The binder covers a surface of the Pseudomonas aeruginosa acetyltransferase PA3944 where helices and strands form a hydrophobic patch bordered by loops. It is a 63-residue, three-helix minibinder whose first helix makes most of the contact.

Target: MNANLPPSAISELHGPRLLLRAWRDSDREAFAEMCADPQVMEFFPSVLDRAQSDALVDRVQAHFAERGYGPWALELPGEAAFIGFTGLFDVTMDVHFAPTVEIGWRLAPAYWGRGLAREAAETALDFAFERLRLPEVVAFTTPPNRRSWGLMERLGMRRDPAEDFDHPLLAADHPMRRHILYRVDAARWAER

Starting binder: MKRYYSLEAFFAVLSQLDAEEFEELYEEFKEEVADEISEMSPVELWDEFYDYALEYLKENYGR

A model of the two together, with the target as the first chain:
């Protein structure tokens, strides 16, 4: 009995083109290919092998089992069974804005530049504010990651540079240590 | 409050290990928690493993 990951308990979310769904074992190979791709992993020290990307999927599945939400697997019906992930994840690490809920995304490069990450993120944020009734959602990334923070801005999230932070799990001299923080609250999301 | 990382933190920790280091650390970790593992939730198991890996990185890479 798998009480941690009951498929019927995980909300399936629908965008105009995308299906945000529970992860399947068949997604693991495509996700491993993404995590082995230096283009996808540009802002991390190295790529991952299959055992490492499987560990990430297992942790994502555990989040869904405990919380009822998480980073959903993304499907493009009629085109691709799996193109990446978008969704919500609890932030509990030692940072000035925790505890909170983050939104994050990562798509395979073939699907970049088509507005799919924005569609998925809007779908997940609607769920966060309308179904979960969260007061706020955050996103954060490194300053060189223009594709990611550009999306945060297009979603209507706002940055205050006074809230920039150093990732607590990276060494002080690590080149990816510095992060920028974006926020959107329920009231602002409703006005959009 | 349970210890949860951010999603980005999991990518950061894992991407600092090569495949051999990851495998060895995970096997060592499982031995360390062998008596408790049947009572750990999947979130507890993975979060504790990530803490174990982070400690390894501090000791061996000066992070």
């Amino acid at each position: 009995m798998n009480a941690n990951l009951p498929p019927s308990a995980i909300s399936e979310l629908h965008g105009p083109r995308l299906l945000l769904r529970a992860w399947r074992d068949s997604d693991r190979e495509a996700f491993a290919e993404m995590c082995a791709d230096p283009q996808v992993m540009e802002f991390f020290p190295s790529v991952l092998d299959r055992a490492q990307s499987d560990a990430l999927v297992d942790r994502v599945q555990a989040h869904f089992a405990e919380r009822g939400y998480g980073p959903w697997a993304l499907e493009l019906p009629g085109e691709a069974a799996f193109i990446g992930f978008t969704g919500l994840f609890d932030v509990t690490m030692d940072v000035h804005f925790a505890p909170t809920v983050e939104i994050g995304w990562r798509l395979a490069p073939a699907y970049w530049g088509r507005g799919l990450a924005r569609e998925a993120a809007e779908t997940a944020l609607d769920f966060a504010f309308e179904r979960l009734r969260l007061p706020e959602v955050v996103a954060f990334t490194t300053p060189p990651n223009r594709r990611s923070w550009g999306l945060m801005e297009r979603l209507g999230m706002r940055r205050d540079p006074a809230e920039d932070f150093d990732h607590p799990l990276l060494a002080a001299d690590h080149p990816m240590r510095r992060h920028i923080l974006y926020r959107v609250d329920a009231a602002r999301w409703a006005e959009r | 409050m349970k210890r949860y990382y951010s999603l980005e933190a999991f990518f950061a920790v894992l991407s600092q290990l090569d495949a051999e280091e990851f495998e060895e650390l995970y096997e060592e970790f499982k031995e360390e928690v062998a008596d408790e593992i049947s009572e750990m939730s999947p979130v507890e198991l993975w979060d504790e493993f990530y803490d174990y890996a982070l400690e390894y990185l501090k000791e061996n890479y000066g992070r």

All structures and binding outcomes here are computed, not measured. Each step makes substitutions in the parent, the best binder so far.

## Step 1

Problem: What verdict would you give F11→Y, Y50→H and R63→W for binding?

Solution: Very unfavourable; predicted binding drops sharply. The parent's F11 sits among target M41, F44, L56 and F85, where a hydroxyl may be unwelcome. The variant cannot be placed reliably, so the cause stays uncertain.

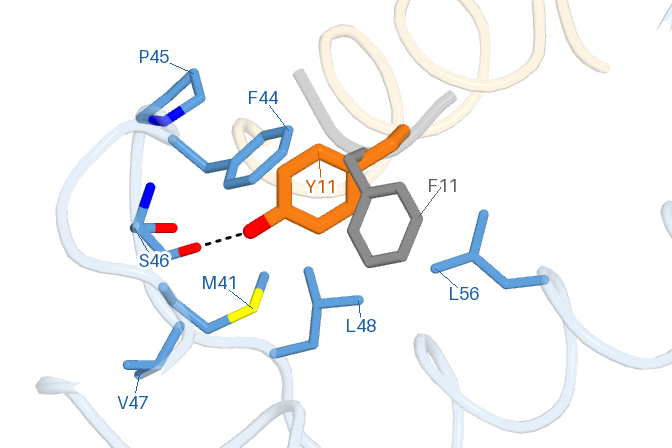
F11→Y, old side chain gray and new orange, with target M41, F44 and L56 in blue. These views use one predicted model apiece and draw its polar contacts as dashes; some don't hold up in repeat predictions, and the text doesn't count them.

## Step 2

Problem: Does F10→W weaken or strengthen binding?

Solution: It weakens predicted binding. The larger ring keeps target R59 but trades F89 for L56, and binder Y50 loses target R59. Tryptophan may be too bulky here.

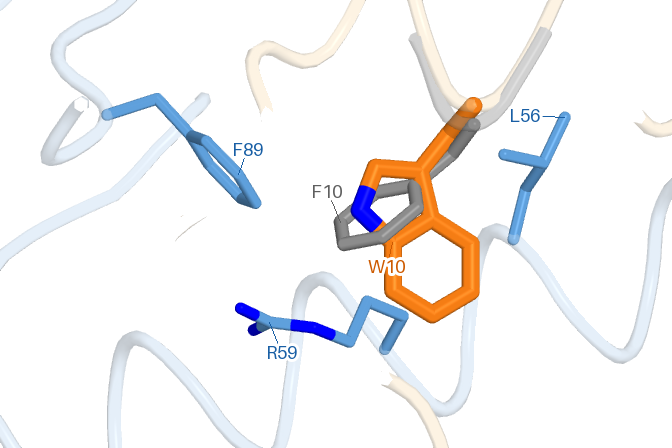
F10→W with target L56, R59 and F89.

## Step 3

Problem: Indicate whether Y4→R raises, lowers or preserves binding.

Solution: It preserves predicted binding. Binder Y4 only grazes target T92 and M93; arginine rests against M93, without evident benefit. The parent stays.

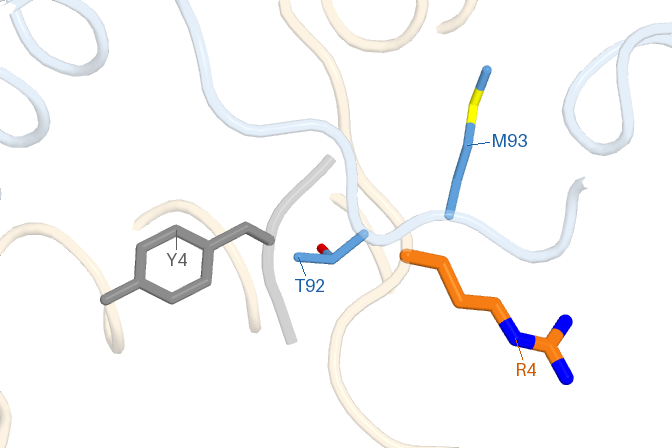
Y4→R with target T92 and M93, the old binder overlaid on the new pose.

## Step 4

Problem: What is your verdict on Q16→T?

Solution: Unfavourable; predicted binding goes down. Binder Q16 ends the first helix against target P45. Short, branched threonine may suit that spot less, though no dependable pose is available to show it.

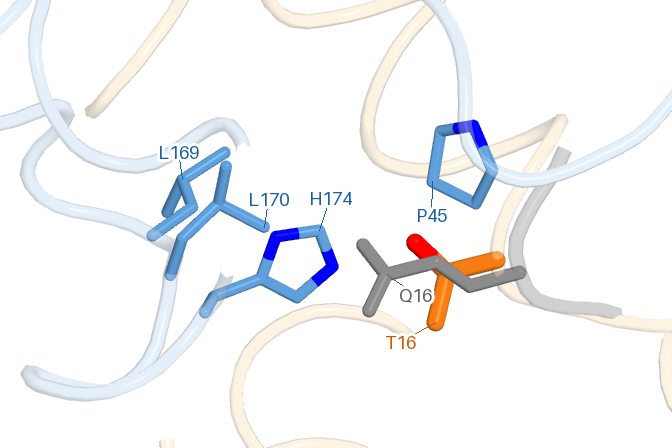
Q16→T with target P45, L169 and L170.

## Step 5

Problem: Do A9→E and R63→F weaken or strengthen binding?

Solution: They greatly weaken predicted binding. In the parent, A9 touches target L169 and R63 touches target A171. The variant's placement is uncertain, so contacts cannot explain the loss.

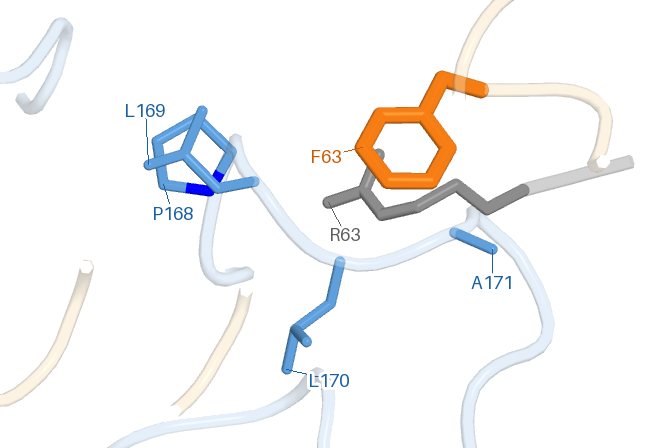
R63→F with target L169, L170 and A171.

## Step 6

Problem: Indicate whether M1→S raises, lowers or preserves binding.

Solution: Predicted binding is preserved. Neither residue at the binder's tip holds a lasting contact with the target, and the parent stays.

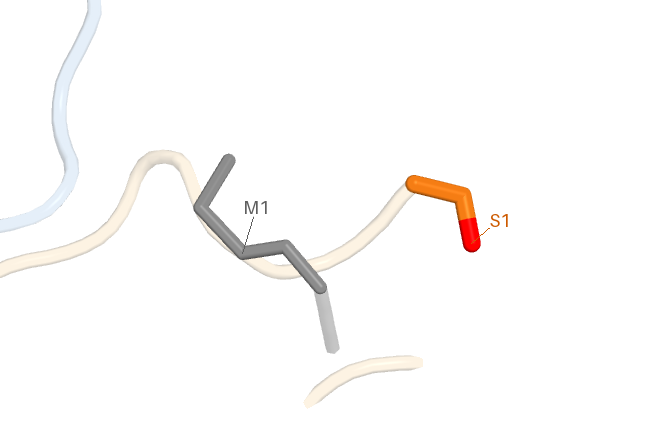
M1→S, the old binder overlaid on the new pose, with no target residue nearby.

## Step 7

Problem: What verdict would you give E8→H?

Solution: Favourable; predicted binding goes up. Histidine keeps glutamate's contacts with target F44 and F140 and its hydrogen bond to H179, while also leaning on H179 and bonding to H167. A polar ring plausibly suits these aromatic neighbours better than a carboxylate. H8 is carried forward.

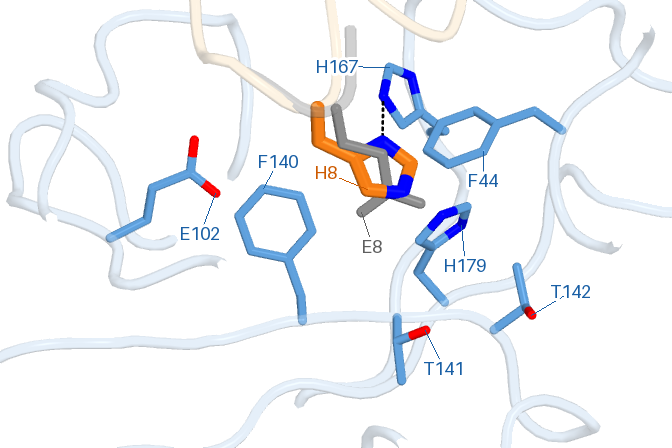
E8→H with target F44, F140, H167 and H179.

## Step 8

Problem: Do A12→I and R63→F weaken or strengthen binding?

Solution: They strengthen predicted binding. Where alanine scarcely reached, I12 meets target F44, H167, L169 and L170. Binder F63 keeps target A171 and adds L169 and L170. Better hydrophobic cover of this loop is the likely reason, though neither substitution is isolated. Both are kept.

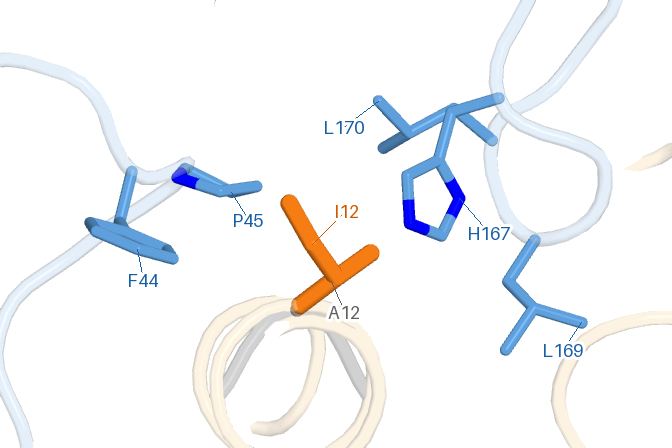
A12→I with target F44, H167, L169 and L170.

## Step 9

Problem: Indicate whether Y4→R, A9→E and F11→M raise, lower or preserve binding.

Solution: They lower predicted binding. Binder R4 gains a salt bridge to target E66 but approaches the like-charged R67, and binder E9 settles against target M93 and L169. Binder M11 loses target F31, L48 and F85, while binder L7 loses its backbone bond to target E102. The losses may outweigh the gains.

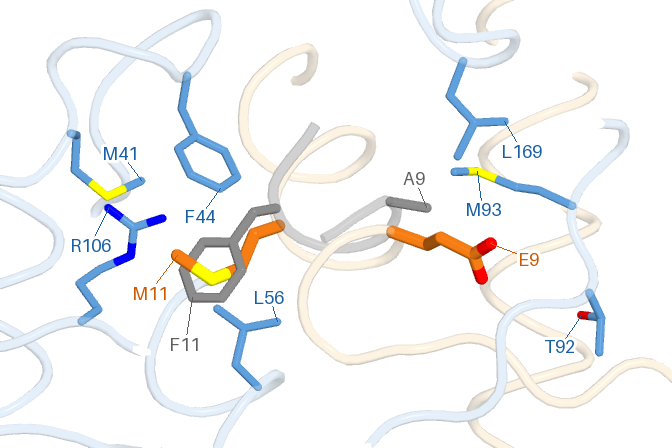
F11→M and A9→E with target M41, F44, M93 and L169.

## Step 10

Problem: How would you judge Y4→R, F11→M and V13→I?

Solution: Neutral; predicted binding is flat. Binder M11 again reaches less of its pocket, and I13 touches target L169 as valine did. Binder R4 pairs with target E66 and D90, perhaps compensating despite nearby positive charges. None is kept.

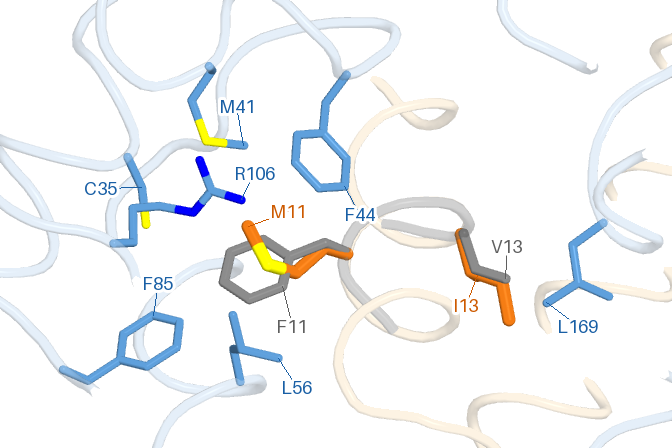
F11→M and V13→I with target M41, F44, L56 and L169.

## Step 11

Problem: Do Y4→R, A9→E and F10→M weaken or strengthen binding?

Solution: They strengthen predicted binding, and all are kept. Binder R4 makes a backbone hydrogen bond with target T92, E9 lies against target M93 and L169, and M10 exchanges target F89 for L56. Step 9 differs only in which phenylalanine becomes methionine, so this background apparently accepts the flexible chain better at position 10.

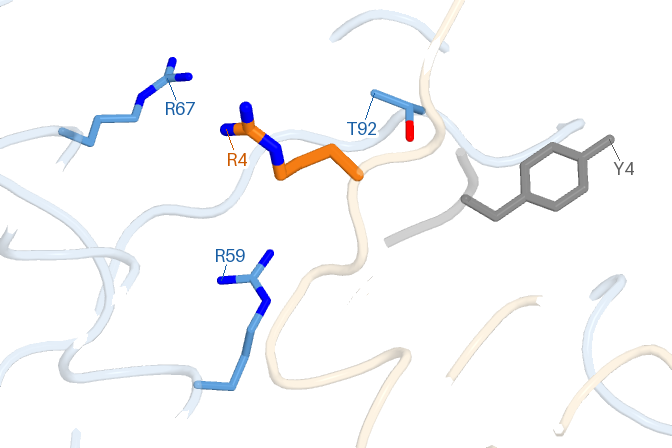
Y4→R with target R59, R67 and T92, the old binder overlaid on the new pose.

## Step 12

Problem: Indicate whether E9→M and S41→Y raise, lower or preserve binding.

Solution: They lower predicted binding sharply. Binder M9 adds target H167 and P168, while Y41 gives up serine's faint contact with target E66. The binder's opening loop also rearranges, but these contacts do not explain so large a loss.

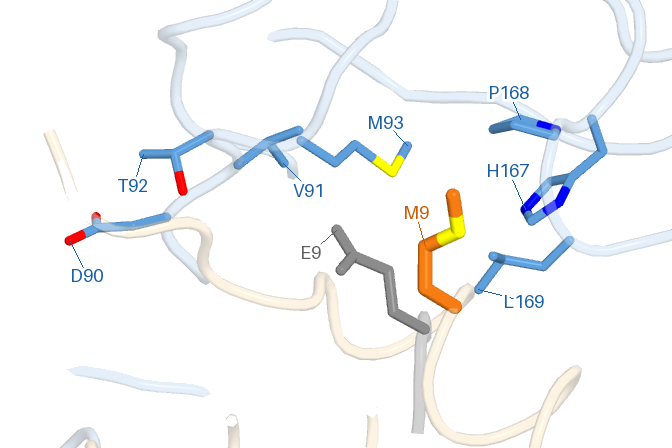
E9→M with target M93, H167, P168 and L169.

## Step 13

Problem: What verdict would you give E9→A, D18→S and F63→R?

Solution: Very unfavourable; predicted binding falls steeply. Binder A9 loses target L169, and R63 lets go of target L169, L170 and A171. Position 18 stays marginal, so uncovering that hydrophobic loop is a plausible cause.

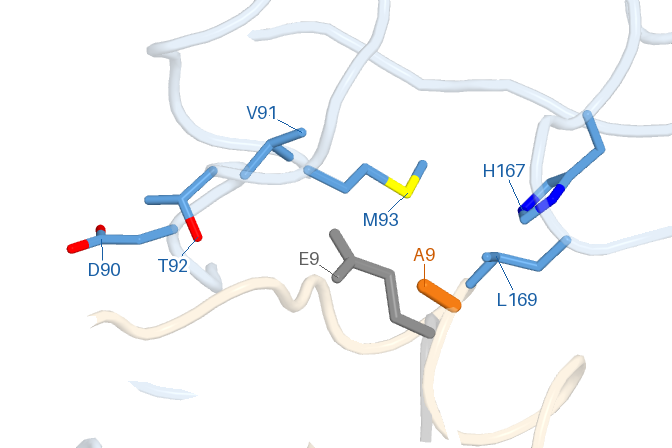
E9→A with target M93, H167 and L169.

## Step 14

Problem: Do M10→V and I12→L weaken or strengthen binding?

Solution: They greatly weaken predicted binding. The shorter V10 loses target R59, L12 loses target L169, and binder H8 parts from target F140 and H167. Both replacements are hydrophobic, suggesting that reach and shape matter too.

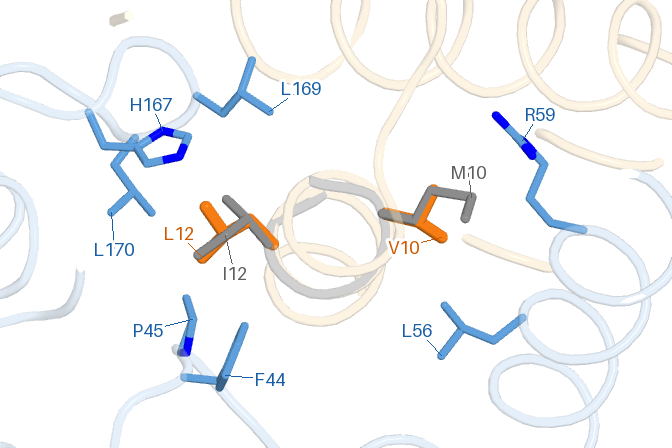
I12→L and M10→V with target F44, L56, R59 and L169.

## Step 15

Problem: Indicate whether V13→I, A19→G and V33→N raise, lower or preserve binding.

Solution: They raise predicted binding, and all are kept. Binder I13 presses on target L169, which valine only brushes in this parent. Binder G19 eases away from target D49, and position 33 lies outside the interface. The added packing may help, but its share is unknown.

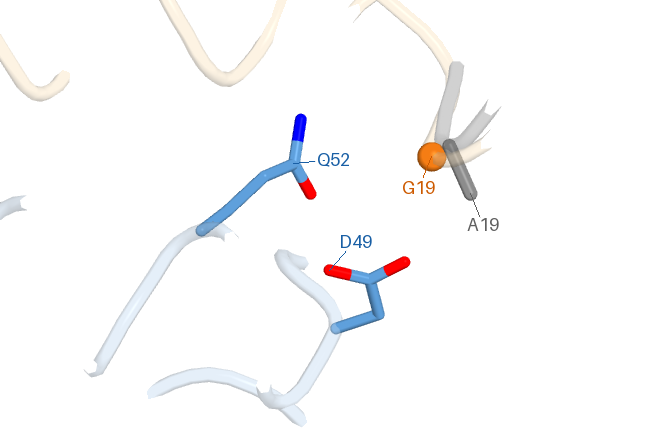
A19→G with target D49 and Q52.

## Step 16

Problem: What is your verdict on H8→S and D18→Y?

Solution: Neutral; predicted binding holds level. Serine surrenders target F44, F140 and H167 but hydrogen-bonds to E102, which may compensate. Binder Y18 only skims target P45 and S46. The parent stays.

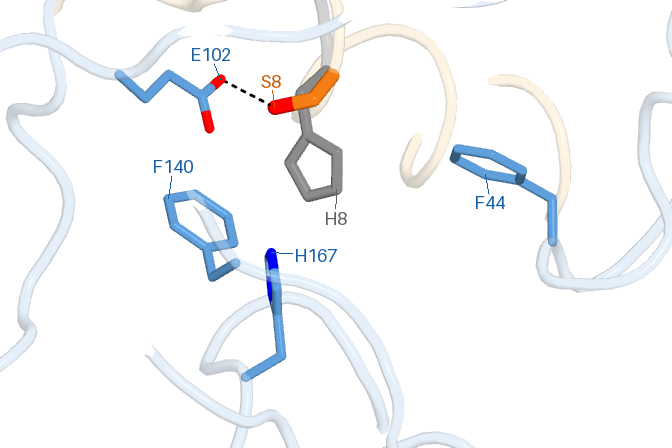
H8→S with target F44, E102, F140 and H167.

## Step 17

Problem: Do R3→K, E9→A and F63→R weaken or strengthen binding?

Solution: They weaken predicted binding. Binder K3 loses the hydrogen bond to target T92, and A9 loses target L169. Binder R63 bonds to the backbone of target P168 and A171, which may not repay the lost hydrophobic packing.

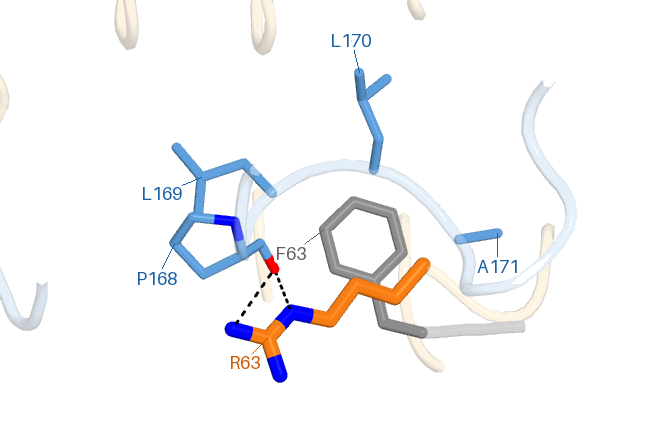
F63→R with target P168, L169, L170 and A171.

## Step 18

Problem: Indicate whether F11→M and D18→T raise, lower or preserve binding.

Solution: They raise predicted binding slightly, and both are kept. Binder M11 retains target M41, F44, L56 and F85 but covers less than phenylalanine, and T18 remains peripheral. Binder L7 gains target W23, while H8 loses target F140 and H167. These mixed changes leave the gain unexplained.

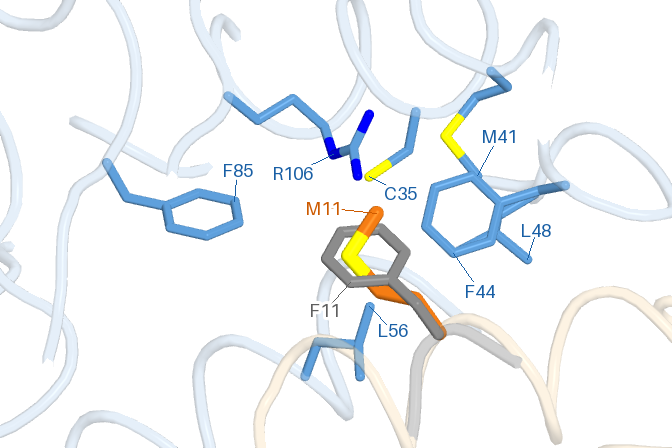
F11→M with target M41, F44, L56 and F85.

## What the target wants

Step 18 gives the best design, with a confidently modelled interface and far better predicted binding than the start.

Final binder: MKRRYSLHEMMIILSQLTGEEFEELYEEFKEENADEISEMSPVELWDEFYDYALEYLKENYGF

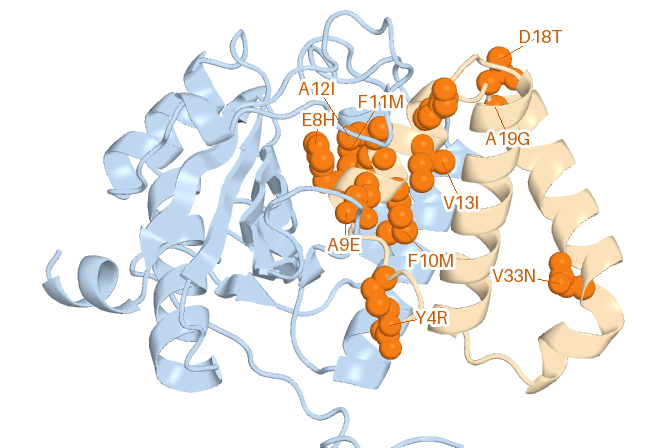
The final complex, target pale blue and binder pale orange, with side chains changed from the start as orange spheres.

The predictions favour a first helix with a hydrophobic face. Binder L7, M10, M11 and L14 surround target L56, with L7 and M11 also reaching target F85. Methionine appears to suit position 10, while position 11 takes phenylalanine or methionine depending on the background. They also favour covering the target loop around L169 with binder I12, I13 and F63, alongside E9, although each arrived with other substitutions and E9 with F63 fares badly in the starting binder. At position 8, histidine improves on glutamate by itself, and serine appears tolerated.

Around this core, binder R3 and R4 hydrogen-bond to target T92, S15 to target S46, and the L14 and L17 backbones to target Q52. Binder F22 and W46 lie against target A55, and D47 pairs with target R59, though these three are never varied.

The predictions disfavour tryptophan at binder position 10 and threonine at 16. On the weaker evidence of combined substitutions, they also discourage valine at 10 with leucine at 12, methionine at 9 with tyrosine at 41, the trio of Y11, H50 and W63, and a return to alanine at 9 with arginine at 63.